Side-chain edits in a minibinder for a HEPN domain-containing protein

An isoleucine set between an arginine and a lysine marks one edge of the site studied here, on a HEPN domain-containing protein from the DPANN group. All structures and outcomes, including effects on binding, were inferred by computation rather than observed.

Target sequence: MLKDEIKIDLKRAQEALKSAERNLQQEDLLTAANRLFVACENIAYVLLKSKFGSSSISRIKVLTRLGEINKEAKNLYTESYDLRVQADYGRQAKVTSLTKENMKNSLEKVKKLIEKTSLAISKDEEQKDDETEYSE

Starting binder, 89 residues: SRRMIRLLDEMLDIMDREGVMDDYQFDMFMLDLAVILMGEPAEEEYRRLLDLMESILNDPDIKLTPEDRERVRRLYREAKRLYDAGEYQ

The two are predicted to dock like this:
Amino acid sequence: MLKDEIKIDLKRAQEALKSAERNLQQEDLLTAANRLFVACENIAYVLLKSKFGSSSISRIKVLTRLGEINKEAKNLYTESYDLRVQADYGRQAKVTSLTKENMKNSLEKVKKLIEKTSLAISKDEEQKDDETEYSE
Amino acid sequence: SRRMIRLLDEMLDIMDREGVMDDYQFDMFMLDLAVILMGEPAEEEYRRLLDLMESILNDPDIKLTPEDRERVRRLYREAKRLYDAGEYQ
């Protein structure tokens, strides 16, 4: 159940990232920023559910708890949030300006975070399967 | 400032759970909270968050239960006291 939820969230993060990349290549910064934030939001849930073992995490708690477990993820979540707010509302940047270059940099960092998280989950699954193999 | 952040977290969590913020309000407050969590001087972000809380508490048409409204009011008073005393980092 929780393990399945984490894998779904990870898949959604990967798909949202691919969508953000396609939209950036088409120079659609507004859609790219929105899809990038969806990727960051889903990877944040992967990290939080993996660490705390709970599927019930309010969206306020995502921000306040993420920094306790992964500073890089918190920084990227904040950066992508700022980009999405600029895309949705046209507000001035607080952290990172919505430009093609900044979007490229943010996308690459998020891609690496998703890859690291995916590998860590795969390693944990192998370790847990070994530990539960006792059947005598 | 950890106390201030916990007070803001709880107030925002109640307001989000009860659906008293629209998407724009929520996004602006999440971003203000994110800036505060970066650890830089964030007086304006704290002020905007407190101003909104006060606005919601003073609006009789906002759909909060009496219990949630009183709880948010108590949290707001403590957060405002810390803010006025400069105890937000």
């Amino acid at each position: 159940m929780l393990k399945d939820e984490i894998k779904i969230d990870l898949k959604r993060a990967q798909e949202a990232l691919k969508s953000a990349e396609r939209n950036l290549q088409q120079e659609d910064l507004l859609t790219a920023a929105n899809r990038l934030f969806v990727a960051c939001e889903n990877i944040a849930y992967v990290l939080l559910k993996s660490k705390f073992g709970s599927s019930s995490i309010s969206r306020i708690k995502v921000l306040t708890r993420l920094g306790e477990i992964n500073k890089e993820a918190k920084n990227l979540y904040t950066e992508s949030y700022d980009l999405r707010v600029q895309a949705d509302y046209g507000r001035q940047a607080k952290v990172t300006s919505l430009t093609k270059e900044n979007m490229k940099n943010s996308l690459e960092k998020v891609k690496k975070l998703i890859e690291k998280t995916s590998l860590a989950i795969s390693k944990d699954e192998e370790q847990k399967d070994d530990e539960t193999e006792y059947s005598e | 400032s950890r106390r201030m952040i916990r007070l803001l977290d709880e107030m925002l969590d109640i307001m989000d759970r009860e659906g008293v913020m629209d998407d724009y309000q929520f996004d602006m407050f999440m971003l203000d909270l994110a800036v505060i969590l970066m650890g830089e001087p964030a007086e304006e972000e704290y002020r905007r968050l407190l101003d909104l809380m006060e606005s919601i508490l003073n609006d009789p048409d906002i759909k909060l239960t009496p219990e949630d409204r009183e709880r948010v009011r108590r949290l707001y008073r403590e957060a405002k006291r810390l803010y006025d005393a400069g105890e937000y980092q």

The isoleucine, target I60, lay in a loop with S58 and R59, and the binder's first helix was modelled against this loop and nearby K61 and T64. The second helix ran across target Y81, R84, V85 and Y89, while the third approached the target's loop residue K94. A script edited the running best, initially the starting binder, to make each design. Edited positions always belong to the binder, and the residues they contact belong to the target.

1. The edits were L to K at position 12, D to Y at position 27 and D to E at position 32, and the design ranked far lower. It could not be placed reliably on the target. In the first helix, L12 had rested against I60. In the second, D27 had hydrogen-bonded to Y81 and Y89 and formed a salt bridge with R84, while D32 had paired with K94. Charging a hydrophobic contact or crowding a polar network could each have been responsible.

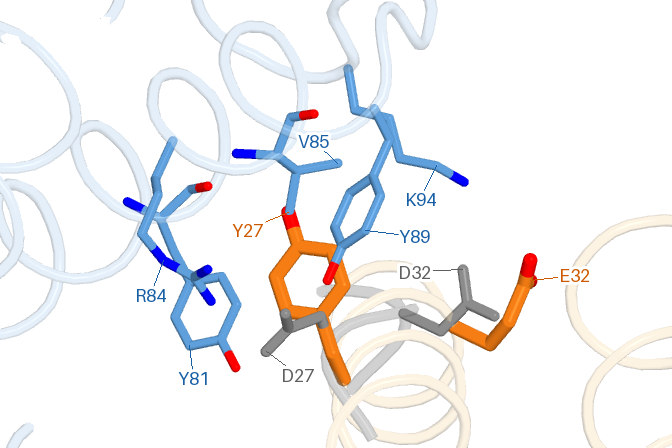
D to Y at position 27 and D to E at position 32, laid onto the earlier pose near target Y81, R84, Y89 and K94, with old side chains gray, new ones orange and target residues blue. Only one of the repeated predictions is pictured each time, with dashes for its possible hydrogen bonds; the text goes by what most predictions agree on, which may be fewer bonds.

2. With D to Y at position 13, D to E at position 23 and M to F at position 28, the predicted effect was strongly negative. Y13 traded a hydrogen bond to S58 for packing against S58, I60 and K61, and E23 stayed at the fringe of Y89. On the second helix, F28 kept none of the methionine's contacts with V85, Y89 and R91, possibly because a rigid ring fitted where a flexible chain had lain less well. No edit could be singled out.

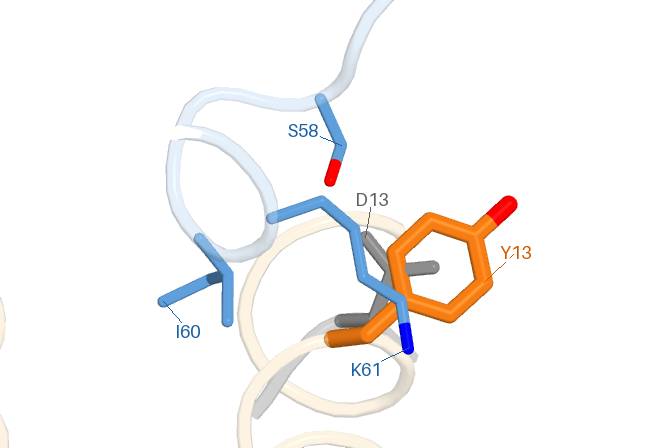
D to Y at position 13, with target S58, I60 and K61.

3. Combining D to E at position 9, L to M at position 64 and R to E at position 73 had a positive predicted effect, and this design became the running best. The longer E9, in the first helix, kept the hydrogen bond to T64 and reached I60, although the salt bridge with K61 disappeared. Positions 64, in a loop, and 73, in the fourth helix, lay away from the target. Several second-helix contacts with target L63 were lost, so the contacts did not clearly explain the gain.

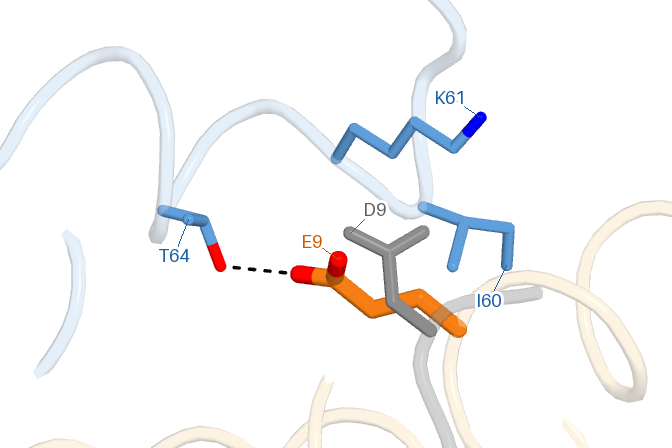
D to E at position 9, with target I60, K61 and T64.

4. The design carrying D to E at position 27, M to Q at position 28 and R to Q at position 48 ranked much lower. E27 retained the links to R84 and Y81 but no longer hydrogen-bonded to Y89. Q28 left V85 and Y89 for a hydrogen bond with R91, and Q48 removed a third-helix positive charge beside K94. Any relief from that repulsion was apparently outweighed, perhaps by the looser fit around Y89.

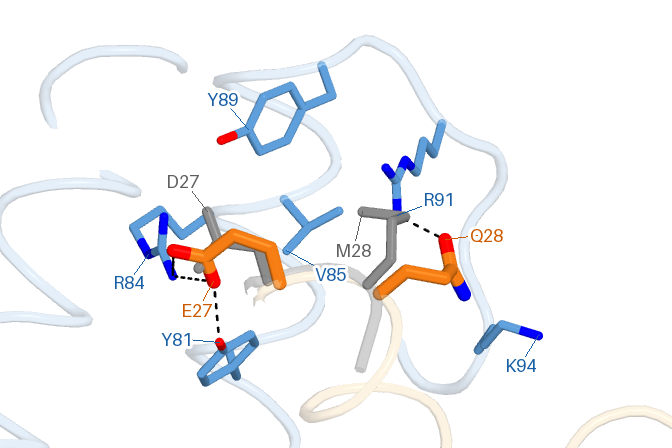
D to E at position 27 and M to Q at position 28, with target Y81, R84, V85, Y89 and R91.

5. A to S at position 85 was predicted to be essentially neutral. Neither side chain, on the fourth helix, made lasting contact with the target. Binder E45 lost its salt bridge with K94 at no evident cost.

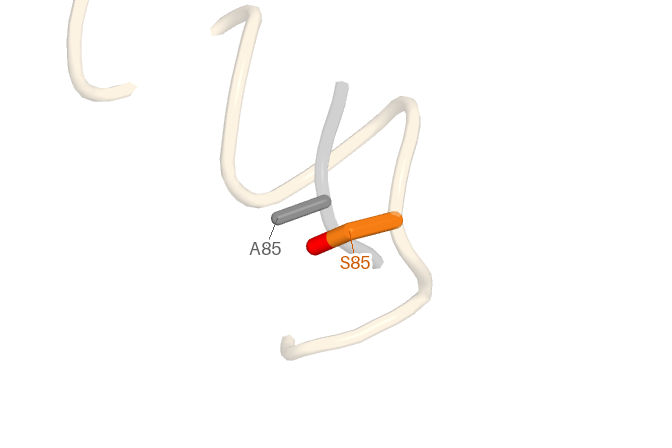
A to S at position 85, with no target residue near enough to draw.

6. A large negative effect was predicted for L to R at position 12, L to V at position 33 and L to M at position 37. No dependable binding arrangement emerged. L33 had only grazed I60, whereas L37 had lain against L63 and made a backbone hydrogen bond to K74. As in design 1, a positive charge replaced the leucine facing I60. This suggested that position 12 needed a hydrophobic side chain, although it was never edited alone.

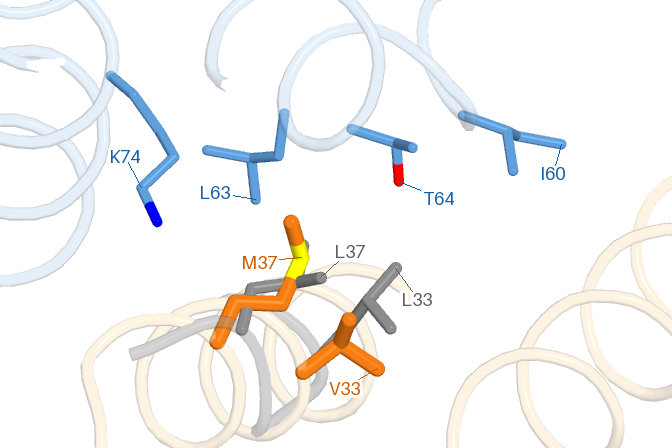
L to M at position 37 and L to V at position 33, with target I60, L63, T64 and K74.

7. Three second-helix edits, D to Q at position 27, M to D at position 28 and A to N at position 34, ranked lower together. The uncharged Q27 left Y81 and R84 for V85, Y89 and R91. D28 formed a salt bridge with R91, and N34 lay against T78 as the alanine had. Binder Y24 lost its own hydrogen bond to R91, so the new polar contacts seemed to displace existing ones more than add to them.

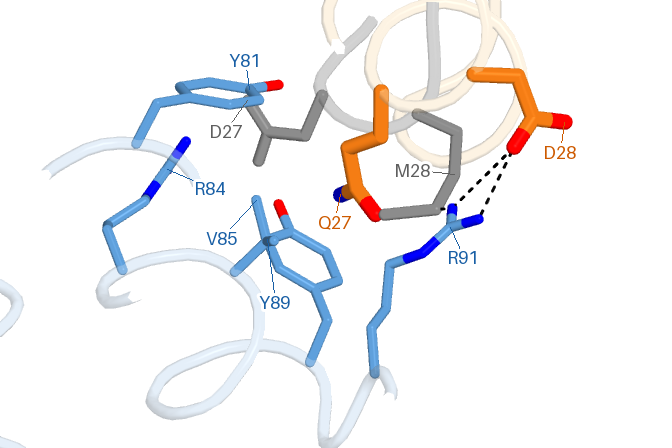
D to Q at position 27 and M to D at position 28, with target Y81, R84, Y89 and R91.

8. F to Q at position 26, M to Q at position 28 and A to Q at position 34 gave a design that ranked far lower. Its position on the target was unresolved. The original side chains had covered R59 and I60, V85 and Y89, and T78, respectively. Making so much of the second helix polar probably removed too much hydrophobic contact.

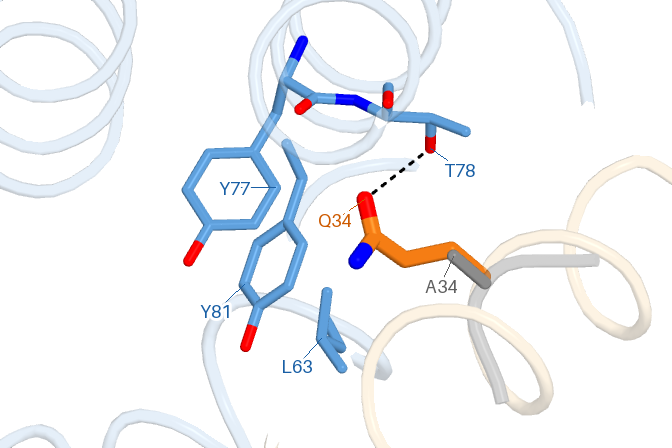
A to Q at position 34, with target L63, Y77, T78 and Y81.

9. For I to R at position 5, F to M at position 26 and D to V at position 27, the predicted effect was sharply negative. The first-helix edit removed only a glancing contact with T64. M26 still met R59 and I60, but without an aromatic ring. V27 could form neither hydrogen bonds nor a salt bridge through its side chain, and merely brushed Y81, R84 and V85. The share of each edit remained unknown.

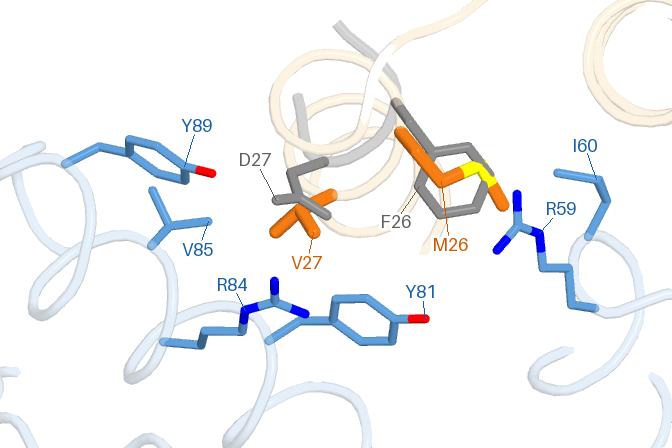
D to V at position 27 and F to M at position 26, with target R59, I60, Y81 and R84.

10. On its own, D to S at position 27 ranked lower. Serine hydrogen-bonded to R84 but lost the salt bridge and the contacts with Y81 and Y89. Binder D23 took over the links to R84 and Y89, while approaching the like-charged target D88. The small, neutral serine probably filled the space beside the tyrosines less well than aspartate.

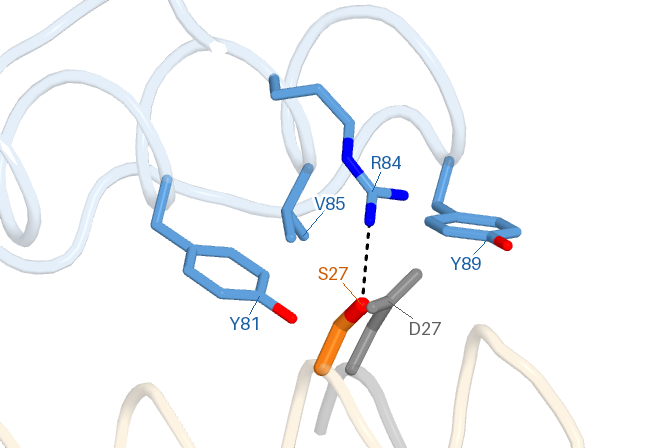
D to S at position 27, with target Y81, R84, V85 and Y89.

11. The design with D to R at position 32, A to G at position 34 and R to E at position 48 ranked higher and became the running best. The charges around K94 were exchanged: E48 turned a repulsion into a salt bridge, while R32 did the reverse. G34 scarcely touched T78, and binder E9 and L37 gained packing against T64, although M28 withdrew from V85 and Y89. The lysine may have been better served from the third helix, or glycine may have allowed a closer fit, but the edits were not separated.

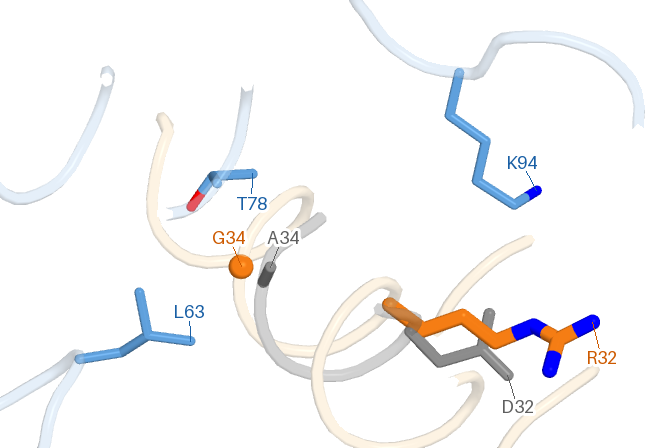
A to G at position 34 and D to R at position 32, with target L63, T78 and K94.

12. The predicted effect was negative for D to P at position 27, L to N at position 31 and R to K at position 32. Proline touched Y81 and R84 without polar bonds and may have strained the second helix. N31 hydrogen-bonded to D82 but gave up the leucine's packing against Y81 and K94. K32 left a positive charge beside K94, as before.

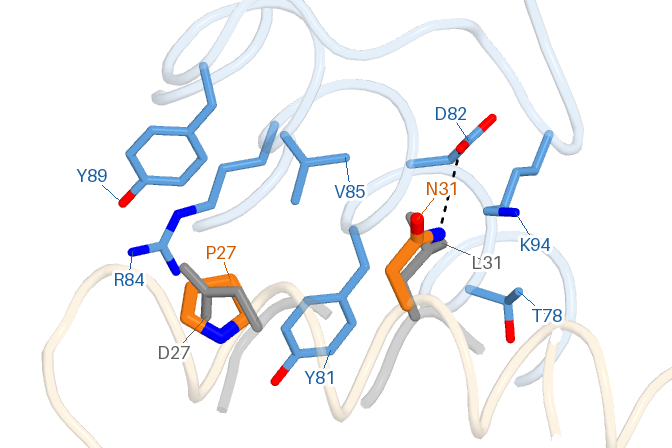
L to N at position 31 and D to P at position 27, with target Y81, D82, R84, V85 and K94.

13. D to L at position 13, Y to S at position 24 and E to A at position 48 left the rank about unchanged. L13 exchanged the S58 hydrogen bond for packing against I60. S24 stayed beside Y89 but lost R91, which binder M28 now touched, and A48 could not pair with K94. These polar contacts were either dispensable or offset by the new packing, which cautioned against crediting E48 alone for design 11.

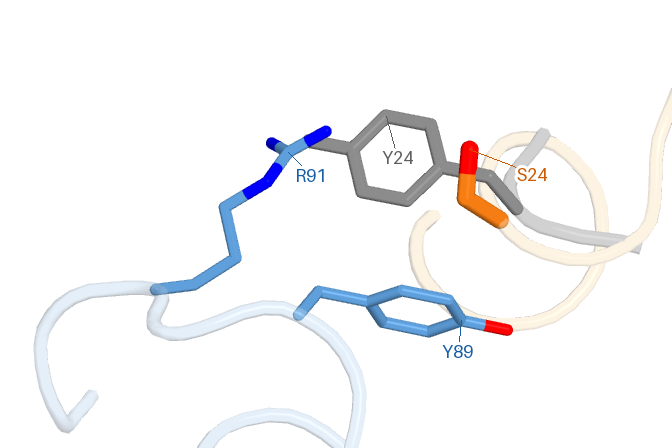
Y to S at position 24, with target Y89 and R91.

14. A to S at position 85, applied to the current running best, ranked about level with it. This fourth-helix position again lay clear of the target, and the interface contacts were unaltered.

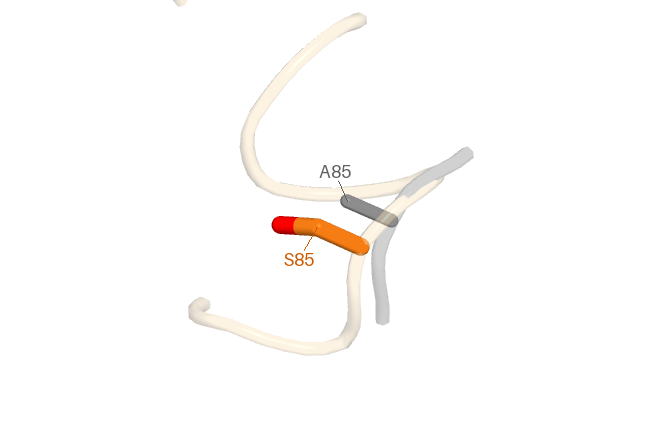
A to S at position 85, with no target residue within drawing distance.

15. With E to D at position 9, D to K at position 16 and L to F at position 31, the design ranked far lower. No trustworthy complex was predicted. Aspartate at position 9 had been accommodated in the starting binder, making the other edits likelier causes. K16 put a positive charge where the first helix had paired with R59, and F31 may have been too bulky for the leucine's place among Y81, D82, V85 and K94.

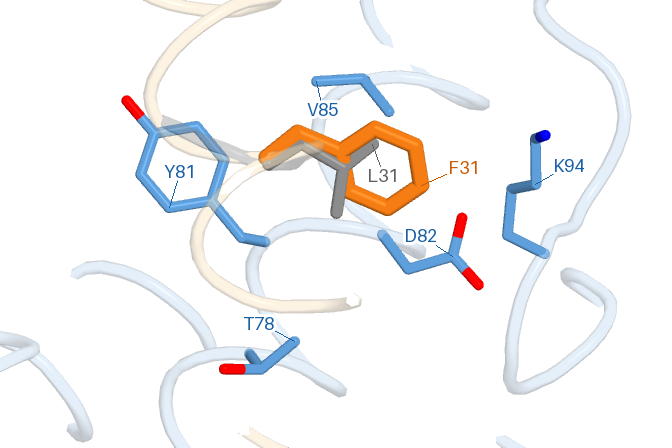
L to F at position 31, with target Y81, D82, V85 and K94.

16. R to E at position 71 had no appreciable predicted effect. This charge reversal on the fourth helix lay outside the interface, and the accompanying loss of packing between binder D16 and target I60 made little difference.

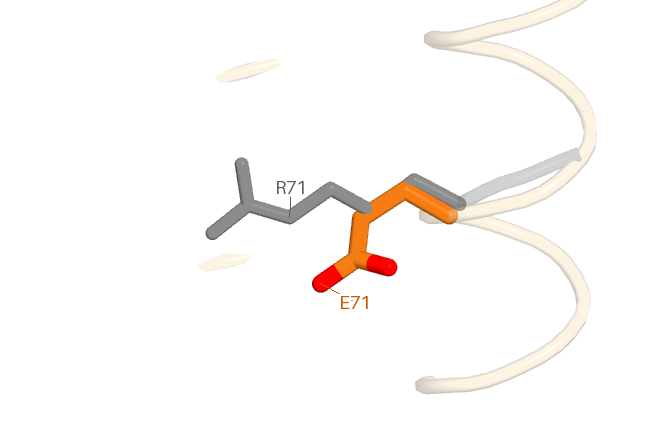
R to E at position 71, with no target residue close enough to show.

17. For R to M at position 32 alone, the predicted effect was positive, and the design became the running best. Arginine had held a positive charge near K94, whereas methionine was neutral and made only slight contact. Relief of repulsion was therefore the likeliest explanation, although binder D13 also gained a salt bridge with K61.

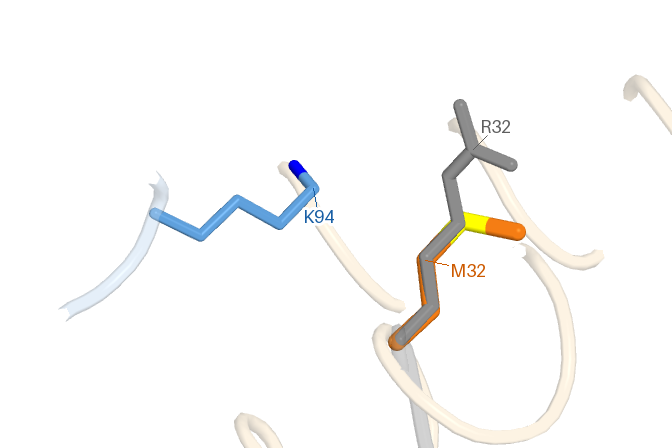
R to M at position 32, with target K94.

18. Together, D to V at position 27, M to D at position 38 and D to E at position 84 ranked about the same as the running best. V27 lost the aspartate's polar bonds but, unlike in design 9, settled against Y81 and V85, while binder D23 paired with R84. At position 38 on the second helix, packing against N75, T78 and V95 gave way to a salt bridge with K74. Binder E84 was remote from the target. D27 was thus replaceable in this setting, perhaps because the new contacts compensated.

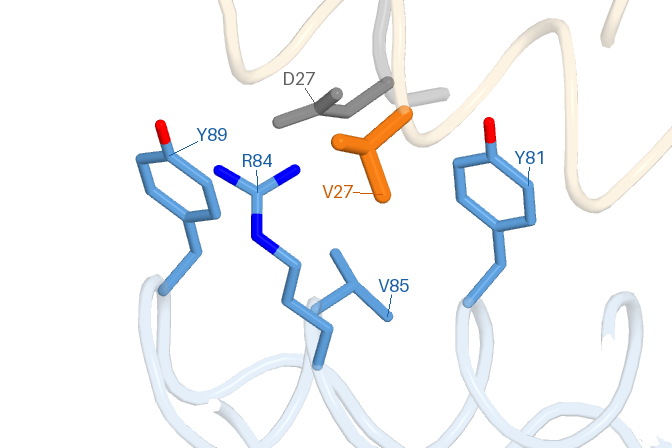
D to V at position 27, with target Y81, R84, V85 and Y89.

19. The predicted effect of D to V at position 13 was roughly neutral. Valine kept contact with I60 but lost the hydrogen bond to S58 and the salt bridge with K61. As in design 13, an aliphatic side chain appeared to serve about as well as aspartate here.

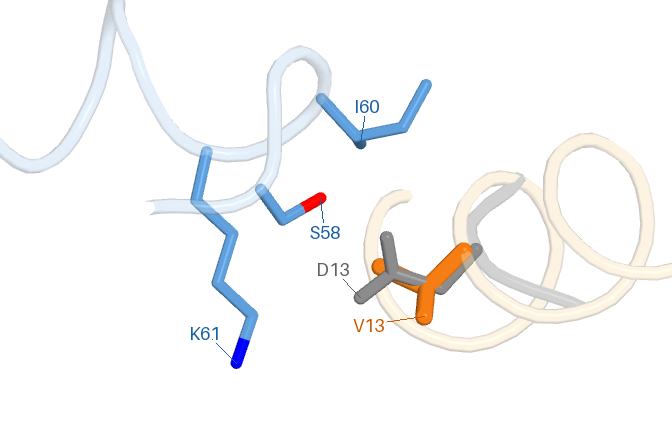
D to V at position 13, with target S58, I60 and K61.

Design 17 was the best overall, ranking far higher than the starting binder with a confidently predicted interface. It carried D to E at position 9, D to M at position 32, A to G at position 34, R to E at position 48, L to M at position 64 and R to E at position 73.

Final sequence: SRRMIRLLEEMLDIMDREGVMDDYQFDMFMLMLGVILMGEPAEEEYRELLDLMESILNDPDIKMTPEDRERVERLYREAKRLYDAGEYQ

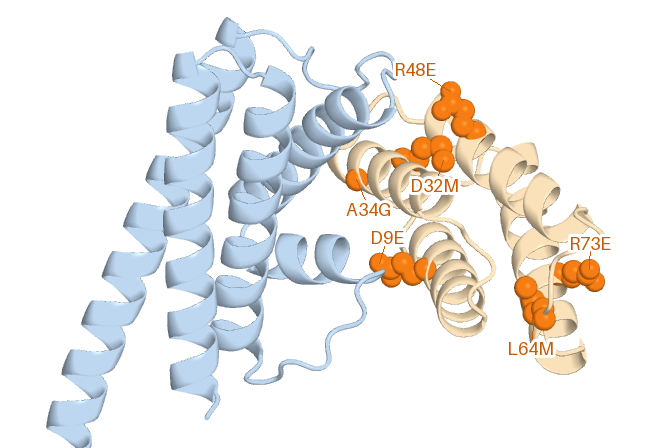
The final complex, with the target pale blue, the binder pale orange and side chains that differ from the start as orange spheres.

The predictions favored hydrophobic cover for target I60, supplied by binder L12 and F26, with acidic D16 beside target R59 and E9 hydrogen-bonded to target T64. Along the second helix, they favored leucines at positions 31 and 37 and an aspartate at position 27 linking target Y81, R84 and Y89, although valine was tolerated there in one combination. Near target K94, the preferred arrangement was a neutral side chain at position 32 with glutamates at positions 45 and 48, the latter apparently not essential. Position 13 accepted acidic or aliphatic side chains, and the fourth-helix edits tested alone made little difference.

Single edits argued against serine at position 27 and arginine at position 32. Combined edits gave less certain warnings against positive charge at positions 12 and 16, aromatic rings at positions 13, 27, 28 and 31, and polar replacements at positions 26, 28 and 31.